Q: The target is a DUF503 domain-containing protein from an Omnitrophica bacterium: MFIGYLKVDIYIPYCHSLKEKRQIIARIKERLRNKFNVSVAEKPSDKWQRSELSFVCVNYTKSCLDEIMLKIEEYIRFHNDLHILDTQKEIL

The starting binder is a nanobody, numbered sequentially: QVQLQESGGGLVQPGGSLRLSCAASGTASVSNDMGWYRQAPGKERELVASIFSDGDTEYAESVEGRFTISRDNVKNTLYLQMNSLKPEDTAMYYCRDVFEDSWGQGTQVTVSS

Predicted complex (target, then binder):
């Protein structure tokens, strides 16, 4: 059994407040939980144009974890005016 | 195999309108998470409109209020209504199921006087 860890650093250029960021990120997290069997958390931050999301999932094969993490990354990109600045992947 | 075929592009004057269509076939379904992308010469491909499986829509700031994404699940066709077109909207337009690895040939939209 393997554990996949994915960290994604996001830039949202048209976000203008922490309240707006919270709404944007909450919607993204809800959609991700509906599409994937993952645990997701946002790092606390006062920077409203930036968000760091971390994901954890389990699978019995490494190739399935790689595919799931790639699909999570693509689904995050499927949100308008959102840019991924960095990703970090680990399989444990 | 997923197949998406874009159509409806053309040459239009600033302020004009176009309606793009994307016919889905094979395993593709427009009831999935679908989007319209565009790529202008020398620029990166960008997402301009999204329709999610739950029915929500989202738009890039640059097209908000001018473009409308919609779909017809019976015809398995995705649409992009483009109003108040600007020269900046000139690009090749592509539709995509968000989990697809392939892109169609796209349909060219040219906004010029």
């Amino acid at each position: 059994m393997f554990i996949g860890y994915l960290k994604v650093d996001i830039y949202i250029p048209y976000c203008h407040s922490l309240k707006e960021k919270r709404q944007i990120i909450a919607r993204i997290k809800e959609r991700l939980r509906n599409k994937f069997n993952v645990s997701v958390a946002e790092k606390p931050s006062d920077k409203w144009q930036r968000s760091e999301l971390s994901f954890v999932c389990v699978n019995y094969t490494k190739s399935c974890l790689d595919e799931i993490m790639l699909k999570i990354e693509e689904y995050i990109r499927f949100h308008n005016d959102l840019h991924i600045l960095d990703t970090q992947k680990e399989i444990l | 195999q997923v197949q998406l075929q874009e159509s409806g592009g053309g040459l239009v004057q600033p302020g004009g309108s176009l309606r793009l269509s994307c016919a889905a076939s094979g395993t593709a379904s427009v009831s999935n998470d679908m989007g319209w992308y565009r790529q202008a010469p020398g620029k990166e491909r960008e997402l301009v409109a999204s329709i999610f499986s739950d029915g929500d829509t989202e738009y890039a700031e640059s097209v908000e209020g001018r473009f409308t994404i919609s779909r017809d699940n019976v015809k398995n066709t995705l649409y992009l209504q483009m109003n108040s077109l600007k020269p900046e909207d000139t690009a090749m337009y592509y539709c995509r199921d968000v989990f697809e690895d392939s892109w169609g040939q796209g349909t060219q939209v040219t906004v010029s006087s």

A: Every structure and outcome here is a computed prediction, with no experiment to confirm it.

Q: Do Gly35→Ala and Ser50→Trp together impair this binder's hold on the target?

A: Yes, predicted binding is severely impaired. The binder's Ser50, in CDR2, rests against target Phe78 and hydrogen-bonds to target Asn80, while its Gly35, in CDR1, grazes Phe78. The candidate has no reliable pose. Larger side chains may crowd Phe78, though neither mutation is isolated.

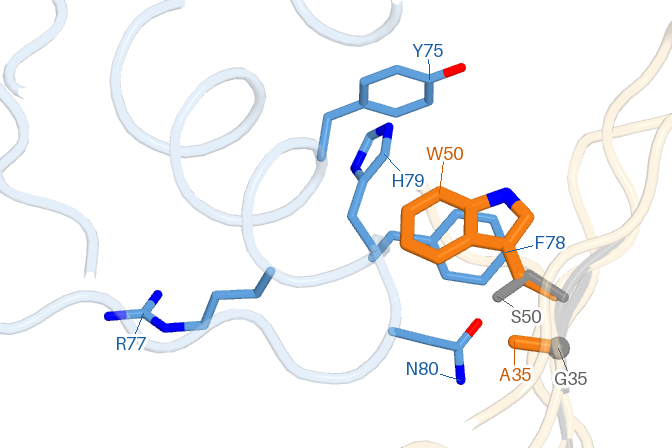
Ser50→Trp and Gly35→Ala near target Phe78 and Asn80, with old side chains gray, new ones orange and target residues blue. Dashes in these pictures mark polar contacts in a single prediction; some don't hold up in repeat predictions, and the text doesn't count them.

Q: Up, down or flat: binding after Asp56→Leu with Phe99→Gln?

A: Down, in the prediction. Leucine gives up the CDR2 salt bridge to target Arg31, although binder Asp54 forms one. In CDR3, glutamine trades packing against target Phe36, Lys71 and Tyr75 for a hydrogen bond to target Lys35. Either loss could be responsible.

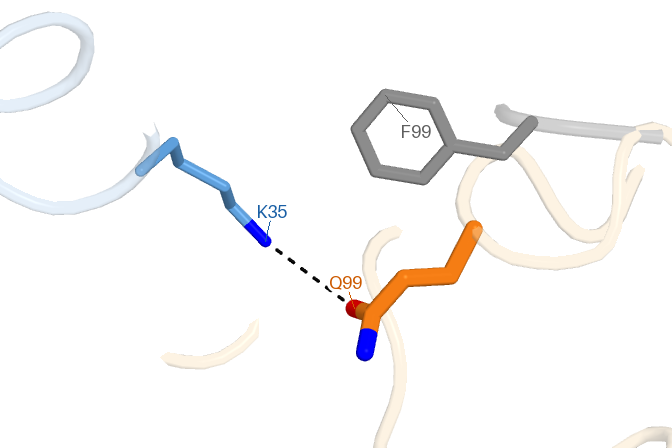
Phe99→Gln with target Lys35.

Q: Would you expect Phe99→Pro alone to help the binder engage?

A: No, it is expected to hinder engagement. Phenylalanine lies against the target's Phe36, Lys71 and Tyr75, whereas proline keeps no consistent contact. Its short ring probably cannot reach that patch and may constrain the loop.

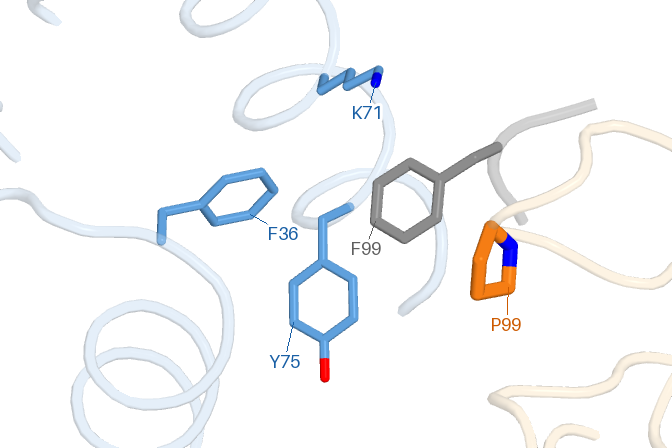
Phe99→Pro with target Phe36, Lys71 and Tyr75.

Q: Would a candidate with Met34→Leu and Phe52→Ala outcompete the parent sequence?

A: No, it is predicted to lose badly. The binder's Met34, in CDR1, hardly meets the target, but its Phe52, in CDR2, packs against target Arg31, Tyr75, Phe78 and His79. No dependable pose remains. Losing that ring is the likelier cause, though the mutations come together.

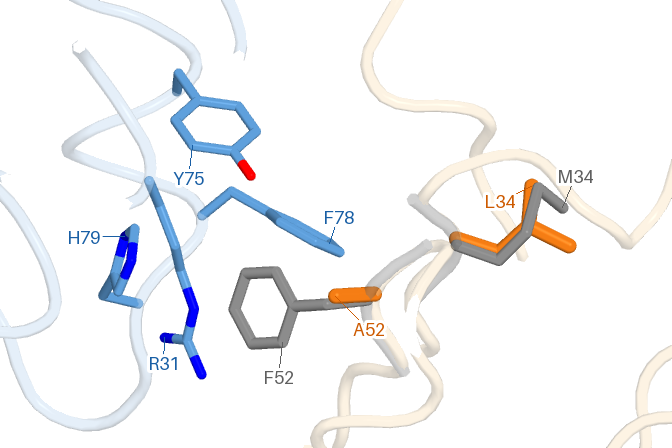
Phe52→Ala and Met34→Leu with target Arg31, Tyr75, Phe78 and His79.

Q: What consequence do Met34→Phe and Glu58→Gln have for binding?

A: Predicted binding becomes stronger, and this candidate becomes the parent sequence. Binder position 34 still only brushes target Phe78. In CDR2, Glu58's salt bridge to target Arg31 gives way to Gln58 lying against target Asn80 and hydrogen-bonding to its backbone and to target Asp81. A neutral amide plausibly suits that acidic neighbor, but the credit belongs to the pair.

Elsewhere, binder Asp54 picks up Arg31 and binder Asp33 gains a hydrogen bond to target Tyr75, while some contacts lapse, including that of binder Phe52 with Tyr75.

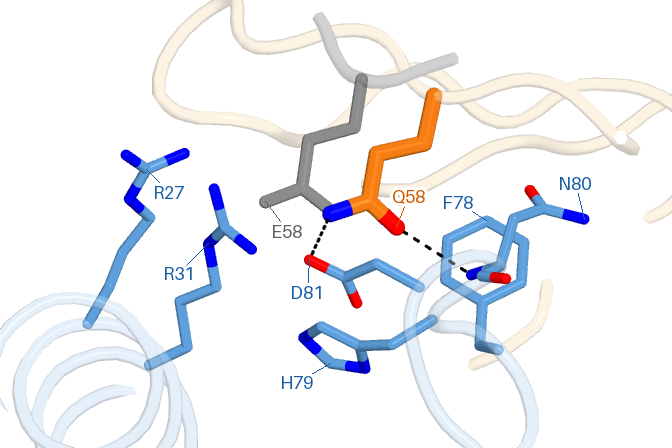
Glu58→Gln with target Arg31, Asn80 and Asp81.

Q: Does Asp33→Phe impair binding?

A: Yes, the predicted damage is large. This CDR1 aspartate forms a salt bridge with target Lys35, hydrogen-bonds to target Tyr75 and nestles against that ring and Phe78. Phenylalanine can form neither polar bond, which may be why no convincing pose emerges.

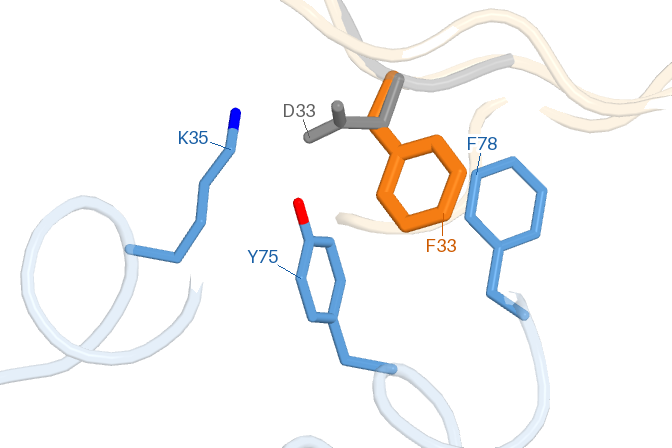
Asp33→Phe with target Lys35, Tyr75 and Phe78.

Q: Is binding up, down or flat after Asp33→Leu with Ser53→Arg?

A: Far down, as modelled, with no trustworthy pose. Leucine is close to aspartate in size but lacks its charge. The binder's Ser53, in CDR2, now only skims target Lys35, and arginine there could repel that lysine. Their separate effects are unknown.

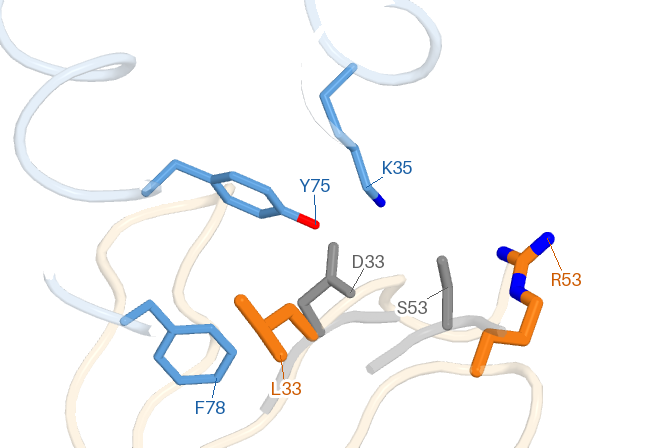
Asp33→Leu and Ser53→Arg with target Lys35, Tyr75 and Phe78.

Q: Should Asp33→Pro help engagement?

A: No, it is predicted to hinder it greatly, and the binder finds no settled pose. Like phenylalanine and leucine, proline removes the carboxylate that serves target Lys35 and Tyr75. Since these replacements differ so much in shape, the missing polar group is the simplest shared explanation.

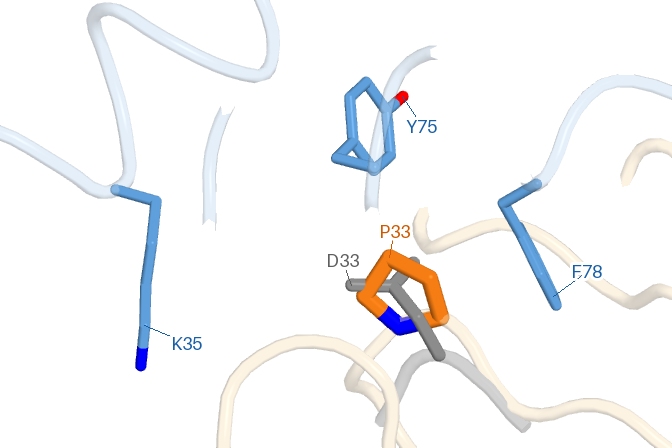
Asp33→Pro with target Lys35, Tyr75 and Phe78.

Q: Would Ser53→Asp with Asp56→Glu outcompete the parent sequence?

A: Plausibly not; they are predicted to be evenly matched, so the parent sequence stays. Binder Asp53 gains a salt bridge to target Lys35. Binder Glu56 keeps the aspartate's current bridges to target Arg27 and Arg31 and leans on Arg27, but also approaches the negative target Asp81. Attraction and repulsion may cancel.

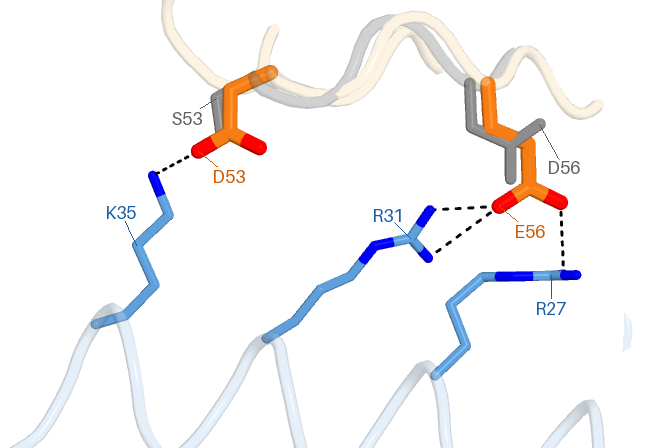
Asp56→Glu and Ser53→Asp with target Arg27, Arg31 and Lys35.

Q: What does Phe99→Leu do to binding?

A: It strengthens predicted binding and is carried forward. In the current parent sequence, Phe99 lies against target Lys35 and Phe36; leucine keeps both and also reaches target Tyr75. Binder Phe52 regains Tyr75, and binder Ser53 hydrogen-bonds to Lys35. A smaller, more flexible hydrophobic side chain seems to let the surfaces settle together.

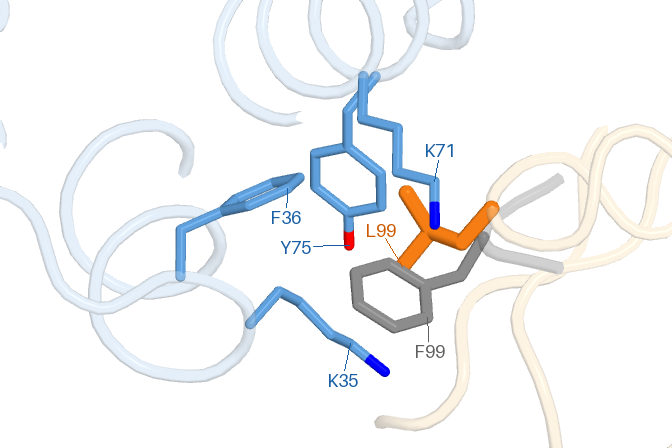
Phe99→Leu with target Lys35, Phe36, Lys71 and Tyr75.

Q: Does Arg96→Tyr impair binding?

A: Yes, predicted binding is impaired. The CDR3 arginine forms a salt bridge with target Glu74, while tyrosine merely grazes target Phe78. Binder Asp33 also loses its packing against Phe78, and binder Ser50 its hydrogen bonds to the Phe78 backbone and target Asn80. The bridge may therefore steady the wider interface.

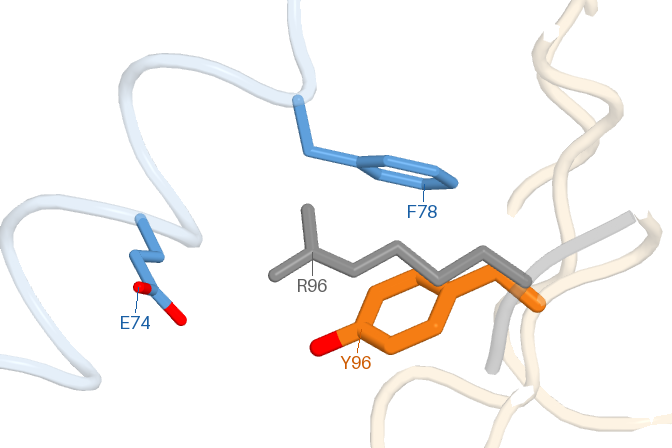
Arg96→Tyr with target Glu74 and Phe78.

Q: Up, down or flat after Leu99→Met?

A: Flat, by prediction, and leucine stays. Methionine covers the same target residues, Lys35, Phe36 and Tyr75, so either flexible hydrophobic side chain appears to fit.

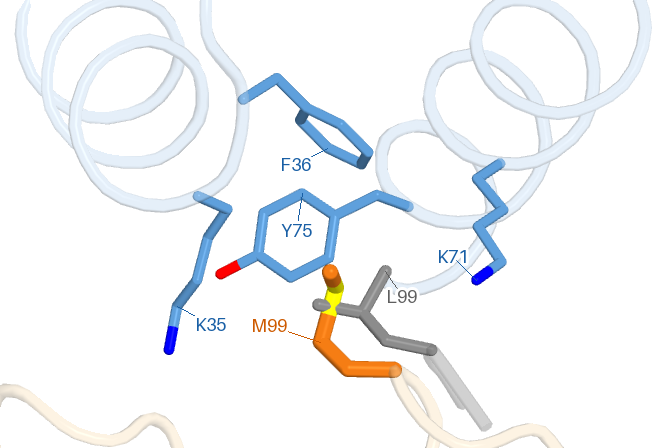
Leu99→Met with target Lys35, Phe36, Lys71 and Tyr75.

Q: Would you expect Phe52→Gly to help?

A: No, it is expected to hinder engagement severely, leaving no credible pose. Glycine removes the ring that sits among target Arg31, Tyr75, Phe78 and His79, and may loosen CDR2 too. As a lone mutation, it shows that the prediction depends heavily on binder Phe52.

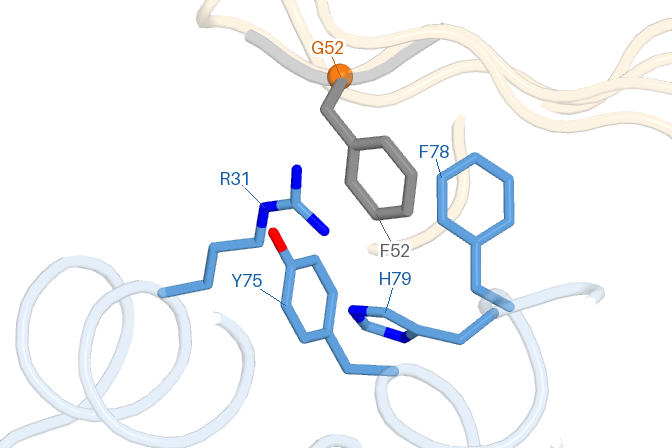
Phe52→Gly with target Arg31, Tyr75, Phe78 and His79.

Q: Would Gly35→Tyr with Ser50→Asp outcompete the parent sequence?

A: No, it is predicted to fall far behind, without a well-defined pose. Tyrosine adds bulk where glycine just touches target Phe78. Aspartate puts a charge against that ring and lacks the hydroxyl with which serine can bond to the Phe78 backbone and target Asn80. Either could disturb the fit.

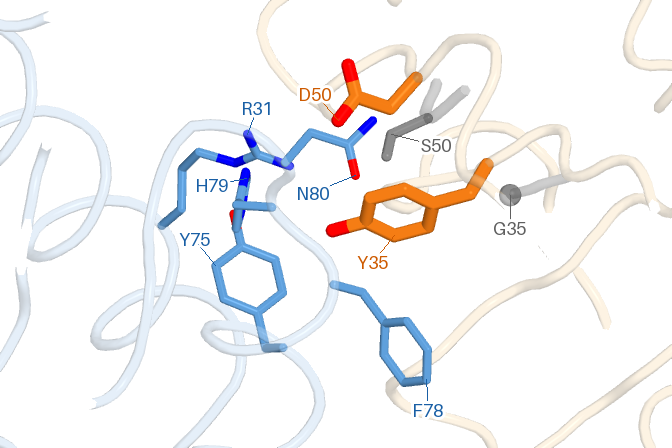
Ser50→Asp and Gly35→Tyr with target Phe78, His79 and Asn80.

Q: What consequence do Phe52→His and Arg96→Gly have?

A: Predicted binding becomes much weaker, and the pose is uncertain. Histidine offers a smaller, more polar ring to target Tyr75 and Phe78, while glycine cannot bridge to target Glu74. With both changed, histidine's own suitability remains open.

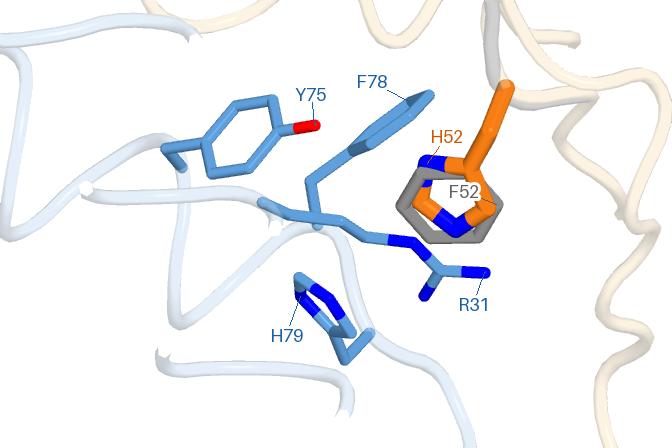
Phe52→His with target Arg31, Tyr75, Phe78 and His79.

Q: Do Gly35→Ala and Asp54→Ala impair binding?

A: Yes, heavily, according to the prediction. Binder Ala35 presses on target Phe78, which glycine only brushes. In CDR2, Ala54 touches target Arg27 but loses the aspartate's salt bridges to it and to Arg31. The binder shifts, with its Asp33 leaving target Lys35 and Phe78 for Arg31. The added methyl, the lost charge or both may displace it.

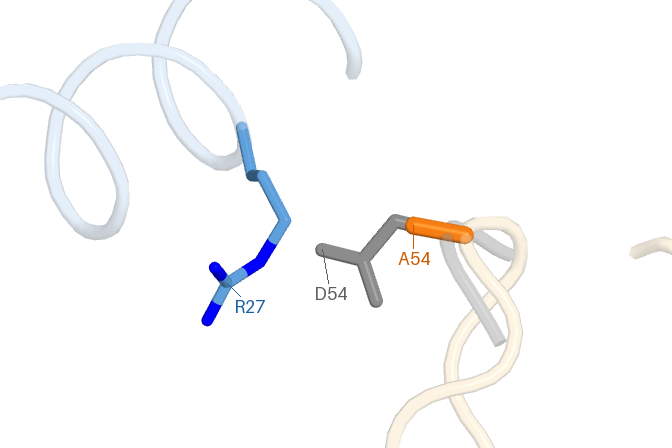
Asp54→Ala with target Arg27.

Q: Up, down or flat with Val98→Thr and Leu99→Ile?

A: Sharply down, as computed. In CDR3, threonine keeps valine's contacts with target Tyr75 and Phe78 but brings a hydroxyl to those rings. Isoleucine retains target Lys35 and makes a backbone hydrogen bond to target Lys71, yet loses Phe36 and Tyr75. Binder Phe52 also loses Tyr75. Added polarity at 98 or branching near the backbone at 99 could be responsible.

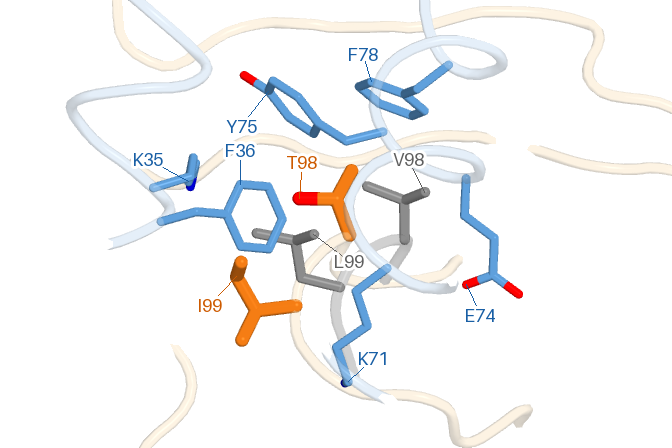
Leu99→Ile and Val98→Thr with target Lys35, Phe36, Lys71, Tyr75 and Phe78.

Q: Would you expect Ile51→Asn with Tyr59→His to help?

A: Yes, the pair is predicted to help and is kept. Both positions lie in CDR2 and, before and after, scarcely meet the target: 51 near its Phe78, 59 near its Asn80. Binder Ser31 gains a backbone hydrogen bond to target Lys35, but the mutated residues' own contacts do not explain the gain.

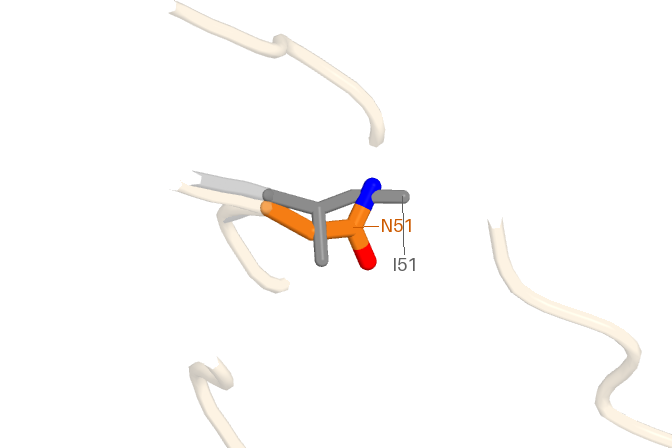
Ile51→Asn, with no target residue close enough to be drawn.

Q: Which design is best overall?

A: The one carrying Met34→Phe, Ile51→Asn, Glu58→Gln, Tyr59→His and Phe99→Leu. Its predicted binding is far better than the starting binder's, and its interface is modelled with confidence.

Its sequence is: QVQLQESGGGLVQPGGSLRLSCAASGTASVSNDFGWYRQAPGKERELVASNFSDGDTQHAESVEGRFTISRDNVKNTLYLQMNSLKPEDTAMYYCRDVLEDSWGQGTQVTVSS

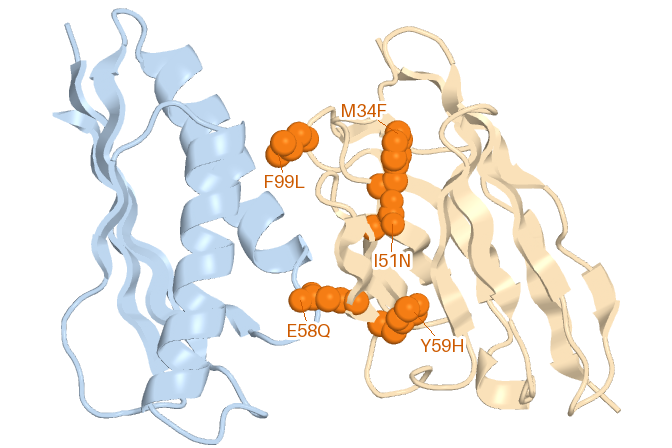
The final complex, with the target pale blue, the binder pale orange and side chains that differ from the start as orange spheres.

Q: What does this target want from a binder?

A: The predictions favor close packing around the target's helical Tyr75 and Phe78. The binder supplies aromatic Phe52, nonpolar Val98 and framework Leu47, with small Gly35 and Ser50 apparently leaving room for Phe78. At binder position 99, leucine or methionine suits the patch formed by target Lys35, Phe36 and Tyr75 better than phenylalanine or proline.

Around that core, they favor matched charges: binder Asp33 for target Lys35, binder Asp54 and Asp56 for target Arg31, and binder Arg96 for target Glu74. Neutral, polar Ser50 and Gln58 serve the target loop around Asn80 and Asp81. Further negative charge on CDR2 brings no clear gain in the pair tried.

The clearest things to avoid are a nonpolar residue at binder position 33, removing the ring at 52, proline at 99 and giving up the positive charge at 96. Enlarging 35 or 50, neutralizing 54 or 56, and combining threonine at 98 with isoleucine at 99 also look unfavorable in the predictions, though that evidence comes only from paired mutations.